# Mutating a nanobody against a DUF3846 protein

The target is a DUF3846 domain-containing protein from Bacillota.

Target sequence: MKCLLIRPGQQPEEAVISDDLQSIQRFLGGPVEAIPFSLDWAAILSNANGPFHEEAEPNRVHKGEMIYGPFLVVGAARTRYKSLNAEQMERYKDMFRLDGDGE

Starting nanobody, numbered sequentially rather than by an antibody scheme: QVQLVESGGGLVQTGDSLRLSCAASGRPISLYTMGWFRQAPGKERELVAAISSSGDRTYYADFAKGRFTISRDNAKNMLYLRMSSLKPEDTAVYYCAATSPALGLDAPGWYQYWGQGTQVTVSS

In silico complex, binder last:
């Protein structure tokens, strides 16, 4: 599935990853926490264990909460996650863009 | 993180009713979509029923509709499955499961936290 990858300190980048739980858990390094967007069929997938432990790197704030480590933005459907469409891709690139990176 | 323990399984007769319970600890179940799964010998594990974190949405597999009821009590940190009109084909190990409350209500491949299971055996 075509998604957005957001690593700590880096601009959002497009990525392709398998849409199965095991592949996503392996990429994120742990159990998956999904945080849906209220007004769109999309979600953040992050490591559910990320912030509790000594070496998690802070990444972005979303809805007042810090997300630690790399995370994905994926399209969502009723029974599965799927590719982002082109509009969603640009929307979430803008949402998670680092302001200082263009300096 | 969340730990799940099922209880209430046993040997029953065709037509009987049974209530399964799932006690959660470590985290409040209000943080999760919850589901009941079952697995018969030699078969794949299958979703029986699921319930949203607030309890406002439910899902039932076709074989469960009209016979099984999923419910949750977030204050007591408990998930339940009431099974009625039991049949021999309902014989399986039943598992409590939890996942992120996102769009995984009827997405069986996306459940991440599992109990050890409780055996239900329905004799003819």
């Amino acid at each position: 599935m075509k998604c957005l990858l957001i690593r700590p300190g880096q601009q959002p980048e497009e990525a392709v990853i398998s849409d199965d739980l095991q592949s996503i858990q392996r990429f994120l390094g742990g159990p998956v926490e999904a945080i849906p967007f209220s007004l769109d069929w999309a979600a953040i997938l992050s490591n559910a264990n990320g912030p509790f432990h000594e070496e998690a790197e802070p990444n972005r704030v979303h809805k007042g909460e810090m997300i630690y480590g790399p995370f994905l933005v994926v399209g969502a459907a009723r029974t599965r996650y799927k590719s982002l469409n082109a509009e969603q891709m640009e929307r979430y690139k803008d949402m998670f863009r680092l302001d200082g990176d263009g300096e | 993180q969340v730990q799940l323990v099922e209880s209430g399984g046993g040997l029953v007769q065709t037509g009987d009713s049974l209530r399964l319970s799932c006690a959660a600890s470590g985290r409040p179940i209000s943080l999760y979509t919850m589901g009941w799964f079952r697995q018969a010998p030699g078969k794949e594990r299958e979703l029986v029923a699921a319930i949203s974190s607030s309890g406002d949405r439910t899902y039932y597999a076709d074989f469960a509709k009209g016979r099984f009821t999923i419910s949750r009590d977030n204050a007591k940190n408990m998930l339940y499955l009431r099974m009625s009109s039991l049949k021999p084909e309902d014989t399986a190990v039943y598992y409590c499961a939890a996942t992120s409350p996102a769009l995984g209500l009827d997405a069986p491949g996306w459940y991440q936290y599992w109990g050890q299971g409780t055996q239900v055996t329905v004799s003819s």

All structures and binding changes here are computed predictions, not measurements.

## G109→M

If you make G109→M in this binder, predicted binding goes down. The CDR3 glycine only grazes target L21, and with methionine there is no reliable bound pose. A long side chain may be hard to fit here. The starting sequence remains the working design.

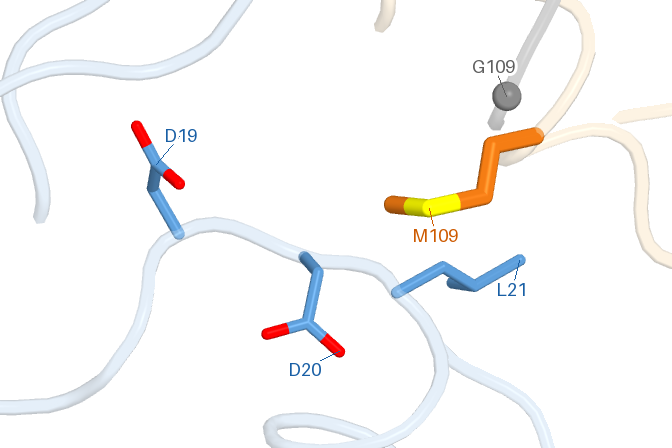
G109→M laid onto the earlier pose, with the old residue gray, the new one orange and target D19, D20 and L21 blue. Each close-up shows one of several predicted models, with close polar atoms joined by dashes; the text goes by what most predictions agree on, which may be fewer bonds.

## P101→V

Carrying P101→V, the binder is predicted to bind better than the working design. The CDR3 proline has no stable contact, whereas valine rests against target strand residues V32 and E33 and hydrogen-bonds through its backbone to target Y81. Removing proline frees a backbone NH, which plausibly allows that bond.

Elsewhere, binder L103 picks up target T79 and R80, and binder W110 picks up target D19. Binder A102 leaves target A34 and P36, and binder Q112 loses its hydrogen bond to target Q25. The mutation is kept.

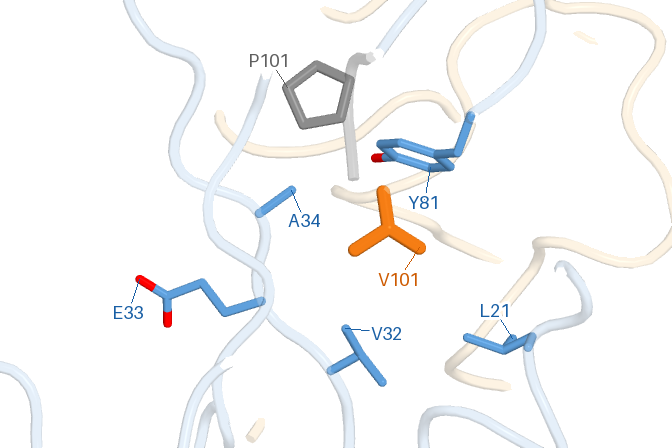
P101→V, with the old binder laid onto the new pose, near target V32, E33 and Y81.

## W110→Y

W110→Y is a large predicted loss for binding. The CDR3 tryptophan spreads over target D19, D20, L21, I24 and Y81, and the tyrosine variant cannot be placed confidently. In this version of the loop, the smaller ring may cover too little of that patch.

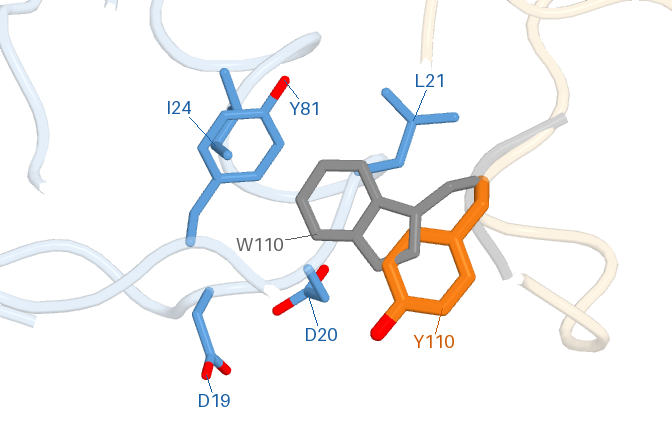
W110→Y laid onto the earlier pose, near target D19, L21, I24 and Y81.

## L103→Y/G109→A

In the L103→Y/G109→A variant, modelled recognition of the target is far poorer than in the working design. Binder L103 normally sits against target A76, T79, R80 and Y81, while binder G109 skims target L21. Both mutations add bulk, and either could explain why no convincing pose emerges.

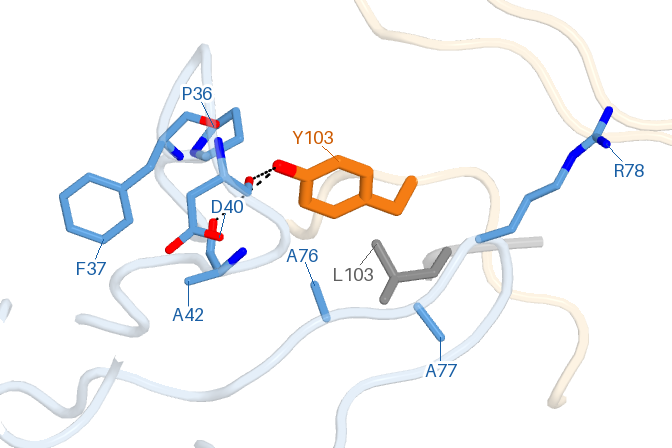
L103→Y with target P36, F37, A76 and R78.

## L103→P/W110→Y

For L103→P/W110→Y, the computed call on binding is favorable. Binder P103 keeps leucine's contacts with target R80 and Y81 but gives up A76 and T79. Binder Y110 lies against target L21, R80 and Y81 and hydrogen-bonds to the backbones of D19 and Y81, a role that suits a ring tipped with a hydroxyl. Binder S100 also gains hydrogen bonds to the backbones of target V32 and A34.

Since W110→Y fares badly alone, proline may be shaping the loop so that tyrosine fits. This pair joins V101 in the working design.

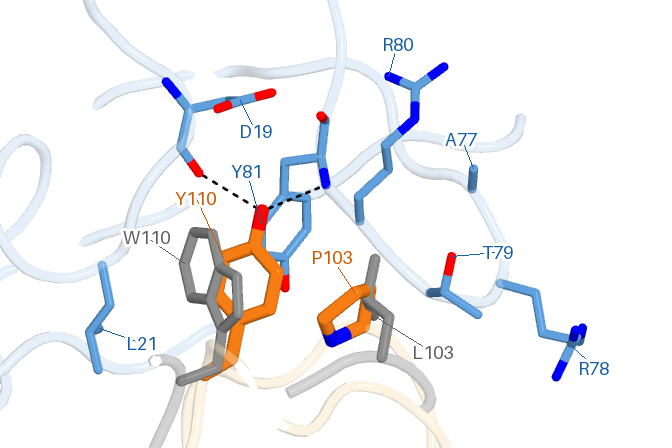
L103→P/W110→Y with target D19, L21, R80 and Y81.

## A107→S

Make A107→S, and predicted binding drops sharply. The CDR3 alanine leans on target T79, while the serine variant has no dependable pose. The contacts don't explain why one added hydroxyl costs so much.

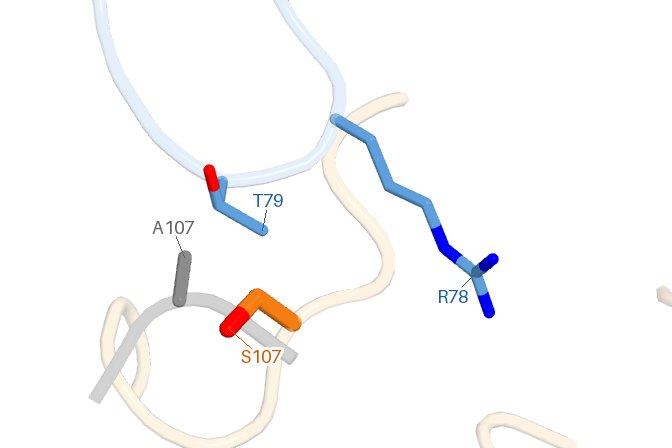
A107→S beside target R78 and T79.

## P28→Y/A107→S

Carrying P28→Y/A107→S, the binder is expected to bind far worse than the working design. P28, in CDR1, has no lasting target contact, and binder A107 at target T79 is again replaced. The pose is uncertain, so the tyrosine evidently doesn't compensate for the serine.

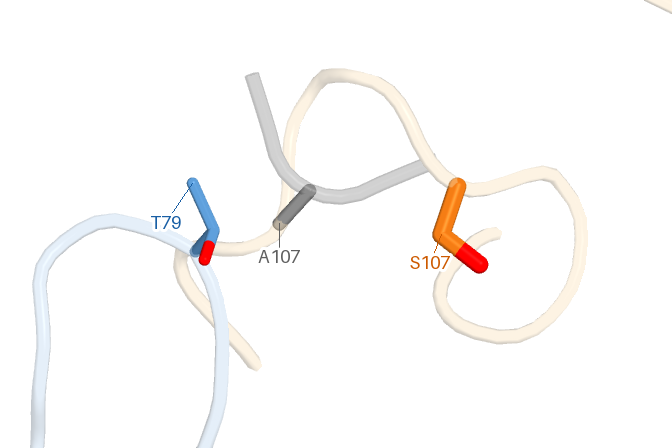
A107→S laid onto the earlier pose, beside target T79.

## G104→S

G104→S is a heavy loss for modelled binding. This CDR3 glycine only brushes target R78, yet the variant has no trustworthy pose. With so little contact to lose, the cause may be a change in this loop's preferred shape.

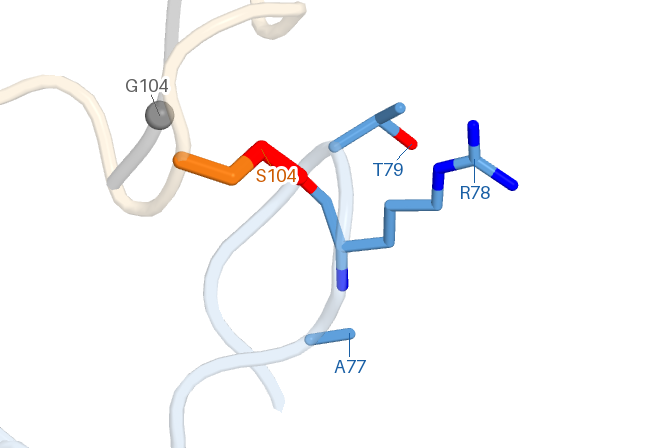
G104→S near target A77, R78 and T79.

## S100→D

In the S100→D variant, predicted recognition is much poorer than in the working design. Binder S100 hydrogen-bonds to the backbone of target V32 and pairs backbone to backbone with A34. Aspartate yields no reliable pose, perhaps because it cannot donate a side-chain hydrogen bond and brings negative charge near target E33.

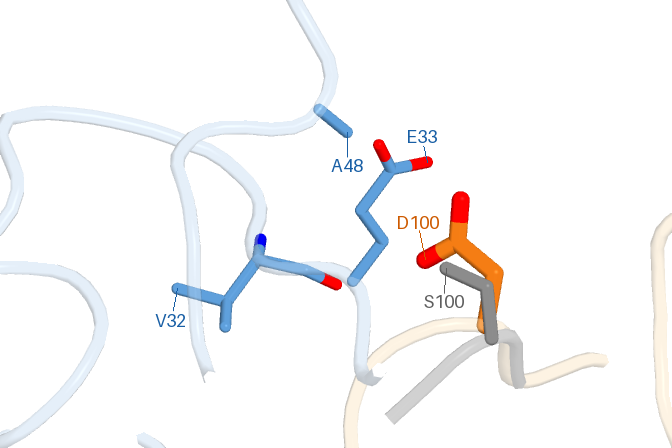
S100→D laid onto the earlier pose, near target V32, E33 and A48.

## P28→Y/G104→S/A107→S

The prediction for P28→Y/G104→S/A107→S is strongly unfavorable. The serines replace binder residues next to target R78 and T79, and each is already damaging alone. Combining them with the CDR1 tyrosine still gives no credible complex.

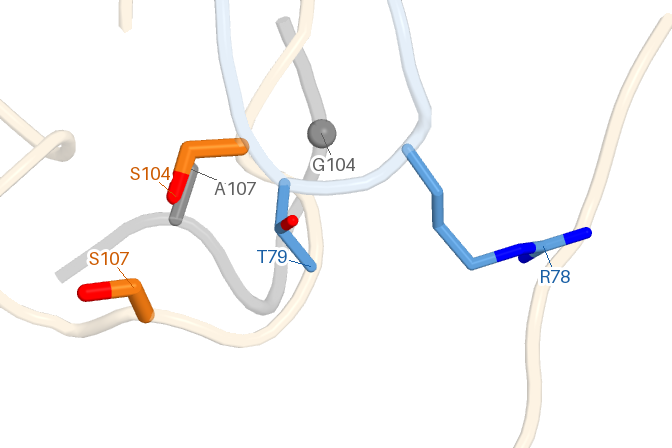
G104→S/A107→S beside target R78 and T79.

## S100→N/V101→F/Y110→W

If you make S100→N/V101→F/Y110→W, computed binding goes a long way down. Binder N100 keeps the backbone pairing with target A34 and touches E33, but loses the bond to V32. Binder F101 keeps its backbone bond and reaches target L21, I24, V32, L45 and Y81. Binder W110 covers its former patch without tyrosine's hydrogen bonds.

Binder G104 also gains a backbone bond to target R78, and binder Q112 meets target P31. The added contact apparently fails to offset lost hydrogen bonds or possible crowding, though no single mutation can be blamed.

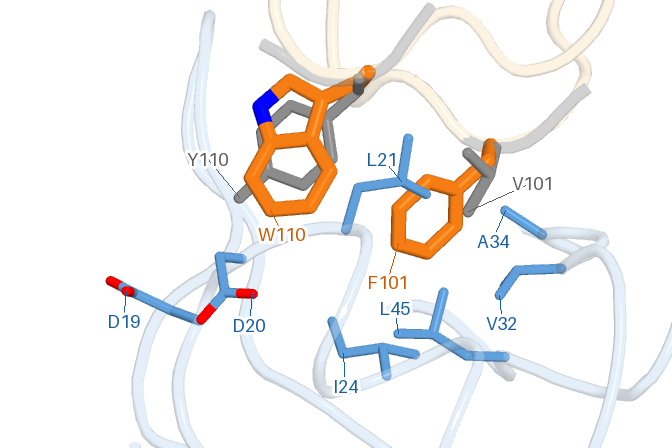
V101→F/Y110→W with target D19, L21, I24, V32 and L45.

## P103→G

Carrying P103→G, the binder is predicted to bind far worse than the working design. Proline sits against target R80 and Y81, and glycine leaves the pose unresolved. It probably costs both packing surface and loop stiffness.

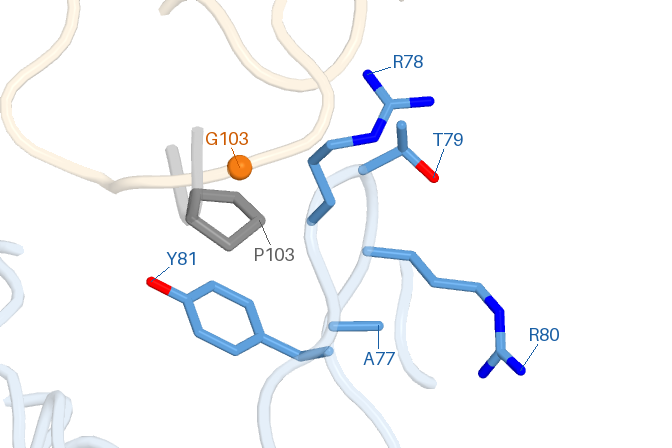
P103→G laid onto the earlier pose, near target T79, R80 and Y81.

## A102→S/D106→N

A102→S/D106→N is a predicted loss for binding. Binder position 102 hardly touches target Y81 as either residue. Binder D106 packs against target T79, whereas asparagine only skims R78 and T79. Losing a negative charge near that arginine may matter, but the pair doesn't isolate it.

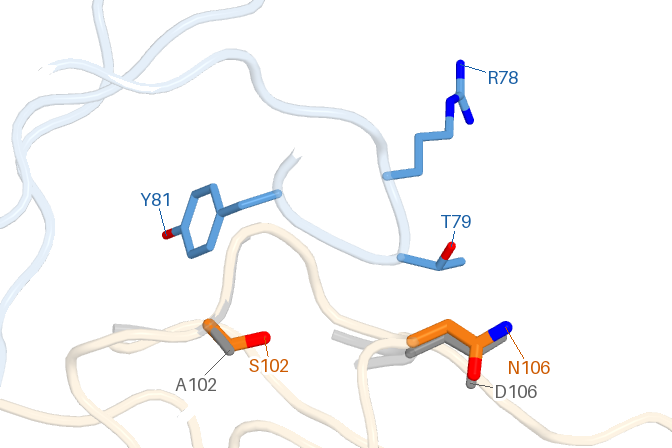
A102→S/D106→N with target R78, T79 and Y81.

## A102→Q/Y110→E

In the A102→Q/Y110→E variant, expected recognition is far poorer than in the working design, and no clear pose emerges. Binder A102 has little contact to lose, so glutamate is the likelier cause. It removes the ring from target L21, R80 and Y81 and would put an acid near target D19.

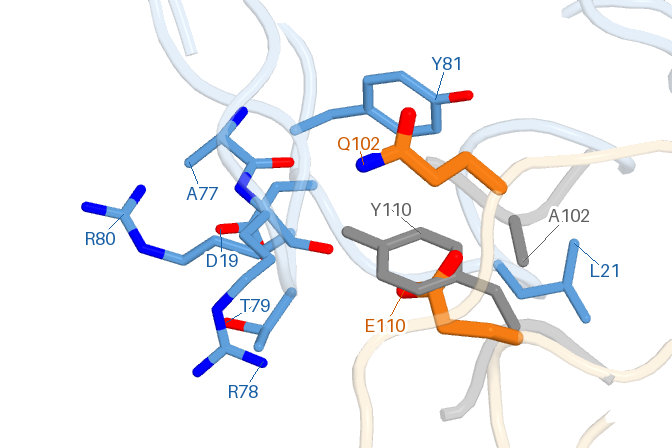
A102→Q/Y110→E laid onto the earlier pose, near target D19, L21, R80 and Y81.

## G104→N/D106→N

For G104→N/D106→N, the computed verdict is strongly unfavorable. Binder G104 and D106 lie by target R78 and T79, and the variant cannot be placed reliably. Lost flexibility, lost charge or both could be responsible.

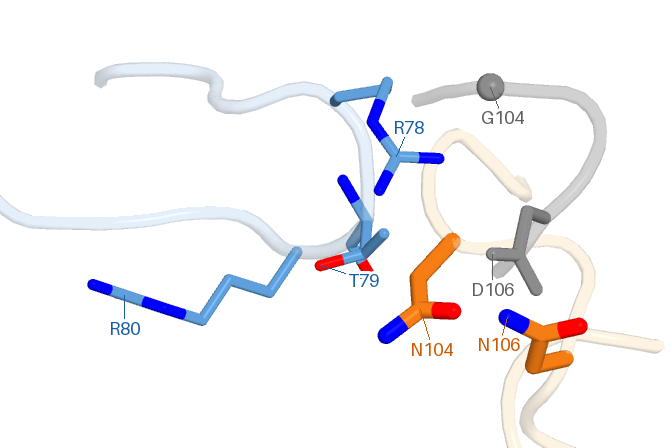
G104→N/D106→N laid onto the earlier pose, near target R78, T79 and R80.

## G104→W

Make G104→W, and modelled binding falls steeply. Glycine's light touch on target R78 gives way to an uncertain pose. A bulky indole may crowd the target loop or distort CDR3.

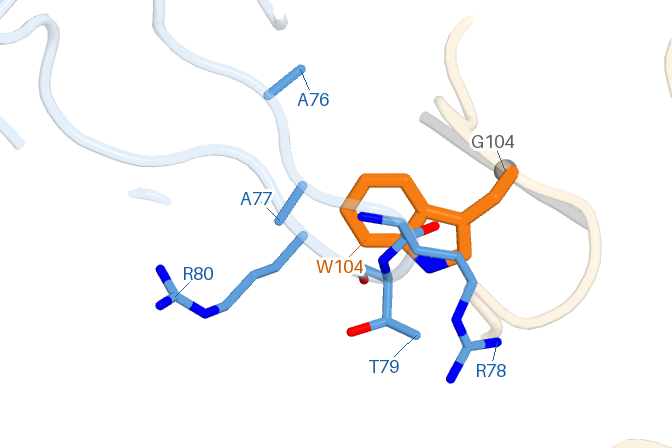
G104→W laid onto the earlier pose, near target A76 through R80.

## R27→V/V101→L

Carrying R27→V/V101→L, the binder is predicted to bind much worse than the working design, with no dependable pose. In CDR1, R27 lies against target helix residue F52, which valine may be too short to reach. Leucine may also be too large where binder V101 meets target V32 and E33. The effects can't be separated.

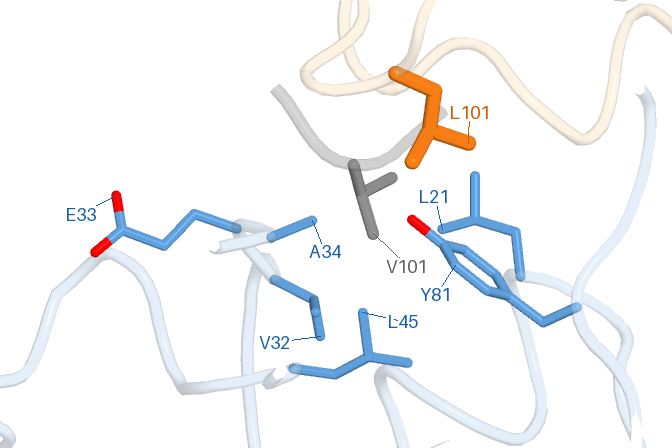
V101→L laid onto the earlier pose, near target L21, V32, E33 and Y81.

## V101→A

V101→A is a predicted gain for binding. Alanine retains the packing against target V32 and the backbone bond to Y81, but drops the E33 contact. A hydrogen bond from binder Q112 to target Q25, present again in the working design, also goes.

Those losses don't explain the gain, though a smaller side chain might let the backbone settle more comfortably. A101 is carried forward.

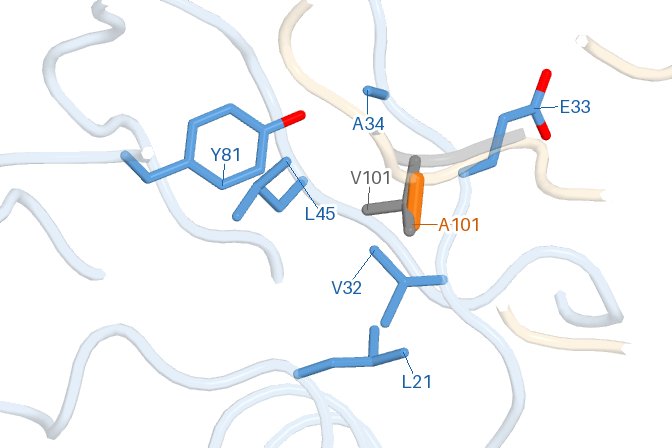
V101→A with target V32, E33 and Y81.

## G104→S/A107→S/P108→E

In the G104→S/A107→S/P108→E variant, predicted recognition improves over the working design. Binder S104 hydrogen-bonds to the backbone of target R78, binder S107 to that of target T79, and both pack against T79. Binder P103 gains contact with T79 as binder D106 loses it. Binder Q112 regains its bond to target Q25 and meets P31.

Binder position 108 has no steady contact before or after. Removing its proline may let the previously harmful serines line up, but A101 is also new since they were last tried, so the credit is uncertain. All three mutations are kept.

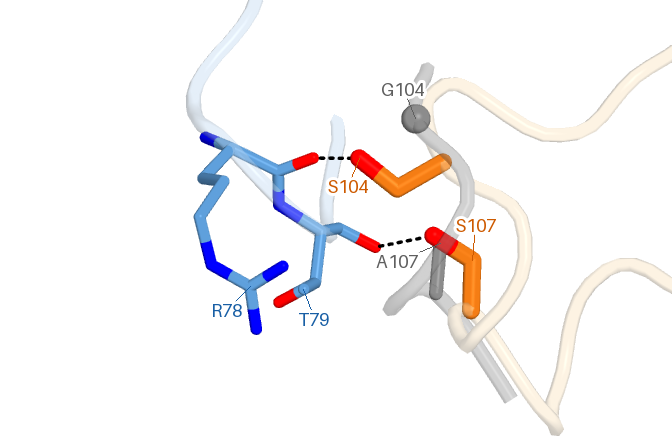
G104→S/A107→S with target R78 and T79.

## What this target wants from a binder

The best design overall carries P101→A/L103→P/G104→S/A107→S/P108→E/W110→Y. It is predicted to bind far better than the start, and its interface is modelled with confidence.

Final sequence: QVQLVESGGGLVQTGDSLRLSCAASGRPISLYTMGWFRQAPGKERELVAAISSSGDRTYYADFAKGRFTISRDNAKNMLYLRMSSLKPEDTAVYYCAATSAAPSLDSEGYYQYWGQGTQVTVSS

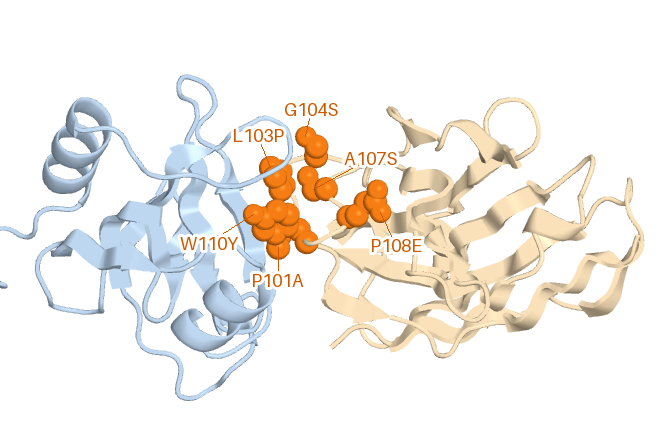
The final complex, with the target pale blue, the binder pale orange and side chains that differ from the start as orange spheres.

The predictions favor a CDR3 that hydrogen-bonds to the target's backbone through closely fitting residues. Along the target's V32 to A34 strand, that means serine at binder position 100 and a small residue with a free backbone NH at 101. Against the target's R78 to Y81 loop, they favor binder P103 together with Y110, which also reaches target D19 and L21. Serines at binder positions 104 and 107 suit that loop too, but only in the design that also has A101 and E108.

Several original binder residues complete the interface. D106 forms a salt bridge with target R78, Q112 hydrogen-bonds to target Q25 and V32, Y113 covers target P31, and R27 rests on target F52.

The predictions disfavor aspartate at binder position 100, glycine at 103 and bulk at 104 or 109. Combinations that put leucine or phenylalanine at 101, neutralize 106 or place an acid at 110 also fare poorly. Judge the loop as a whole, because extra contacts can accompany weaker predicted binding, and a mutation that loses alone can belong to a favored combination.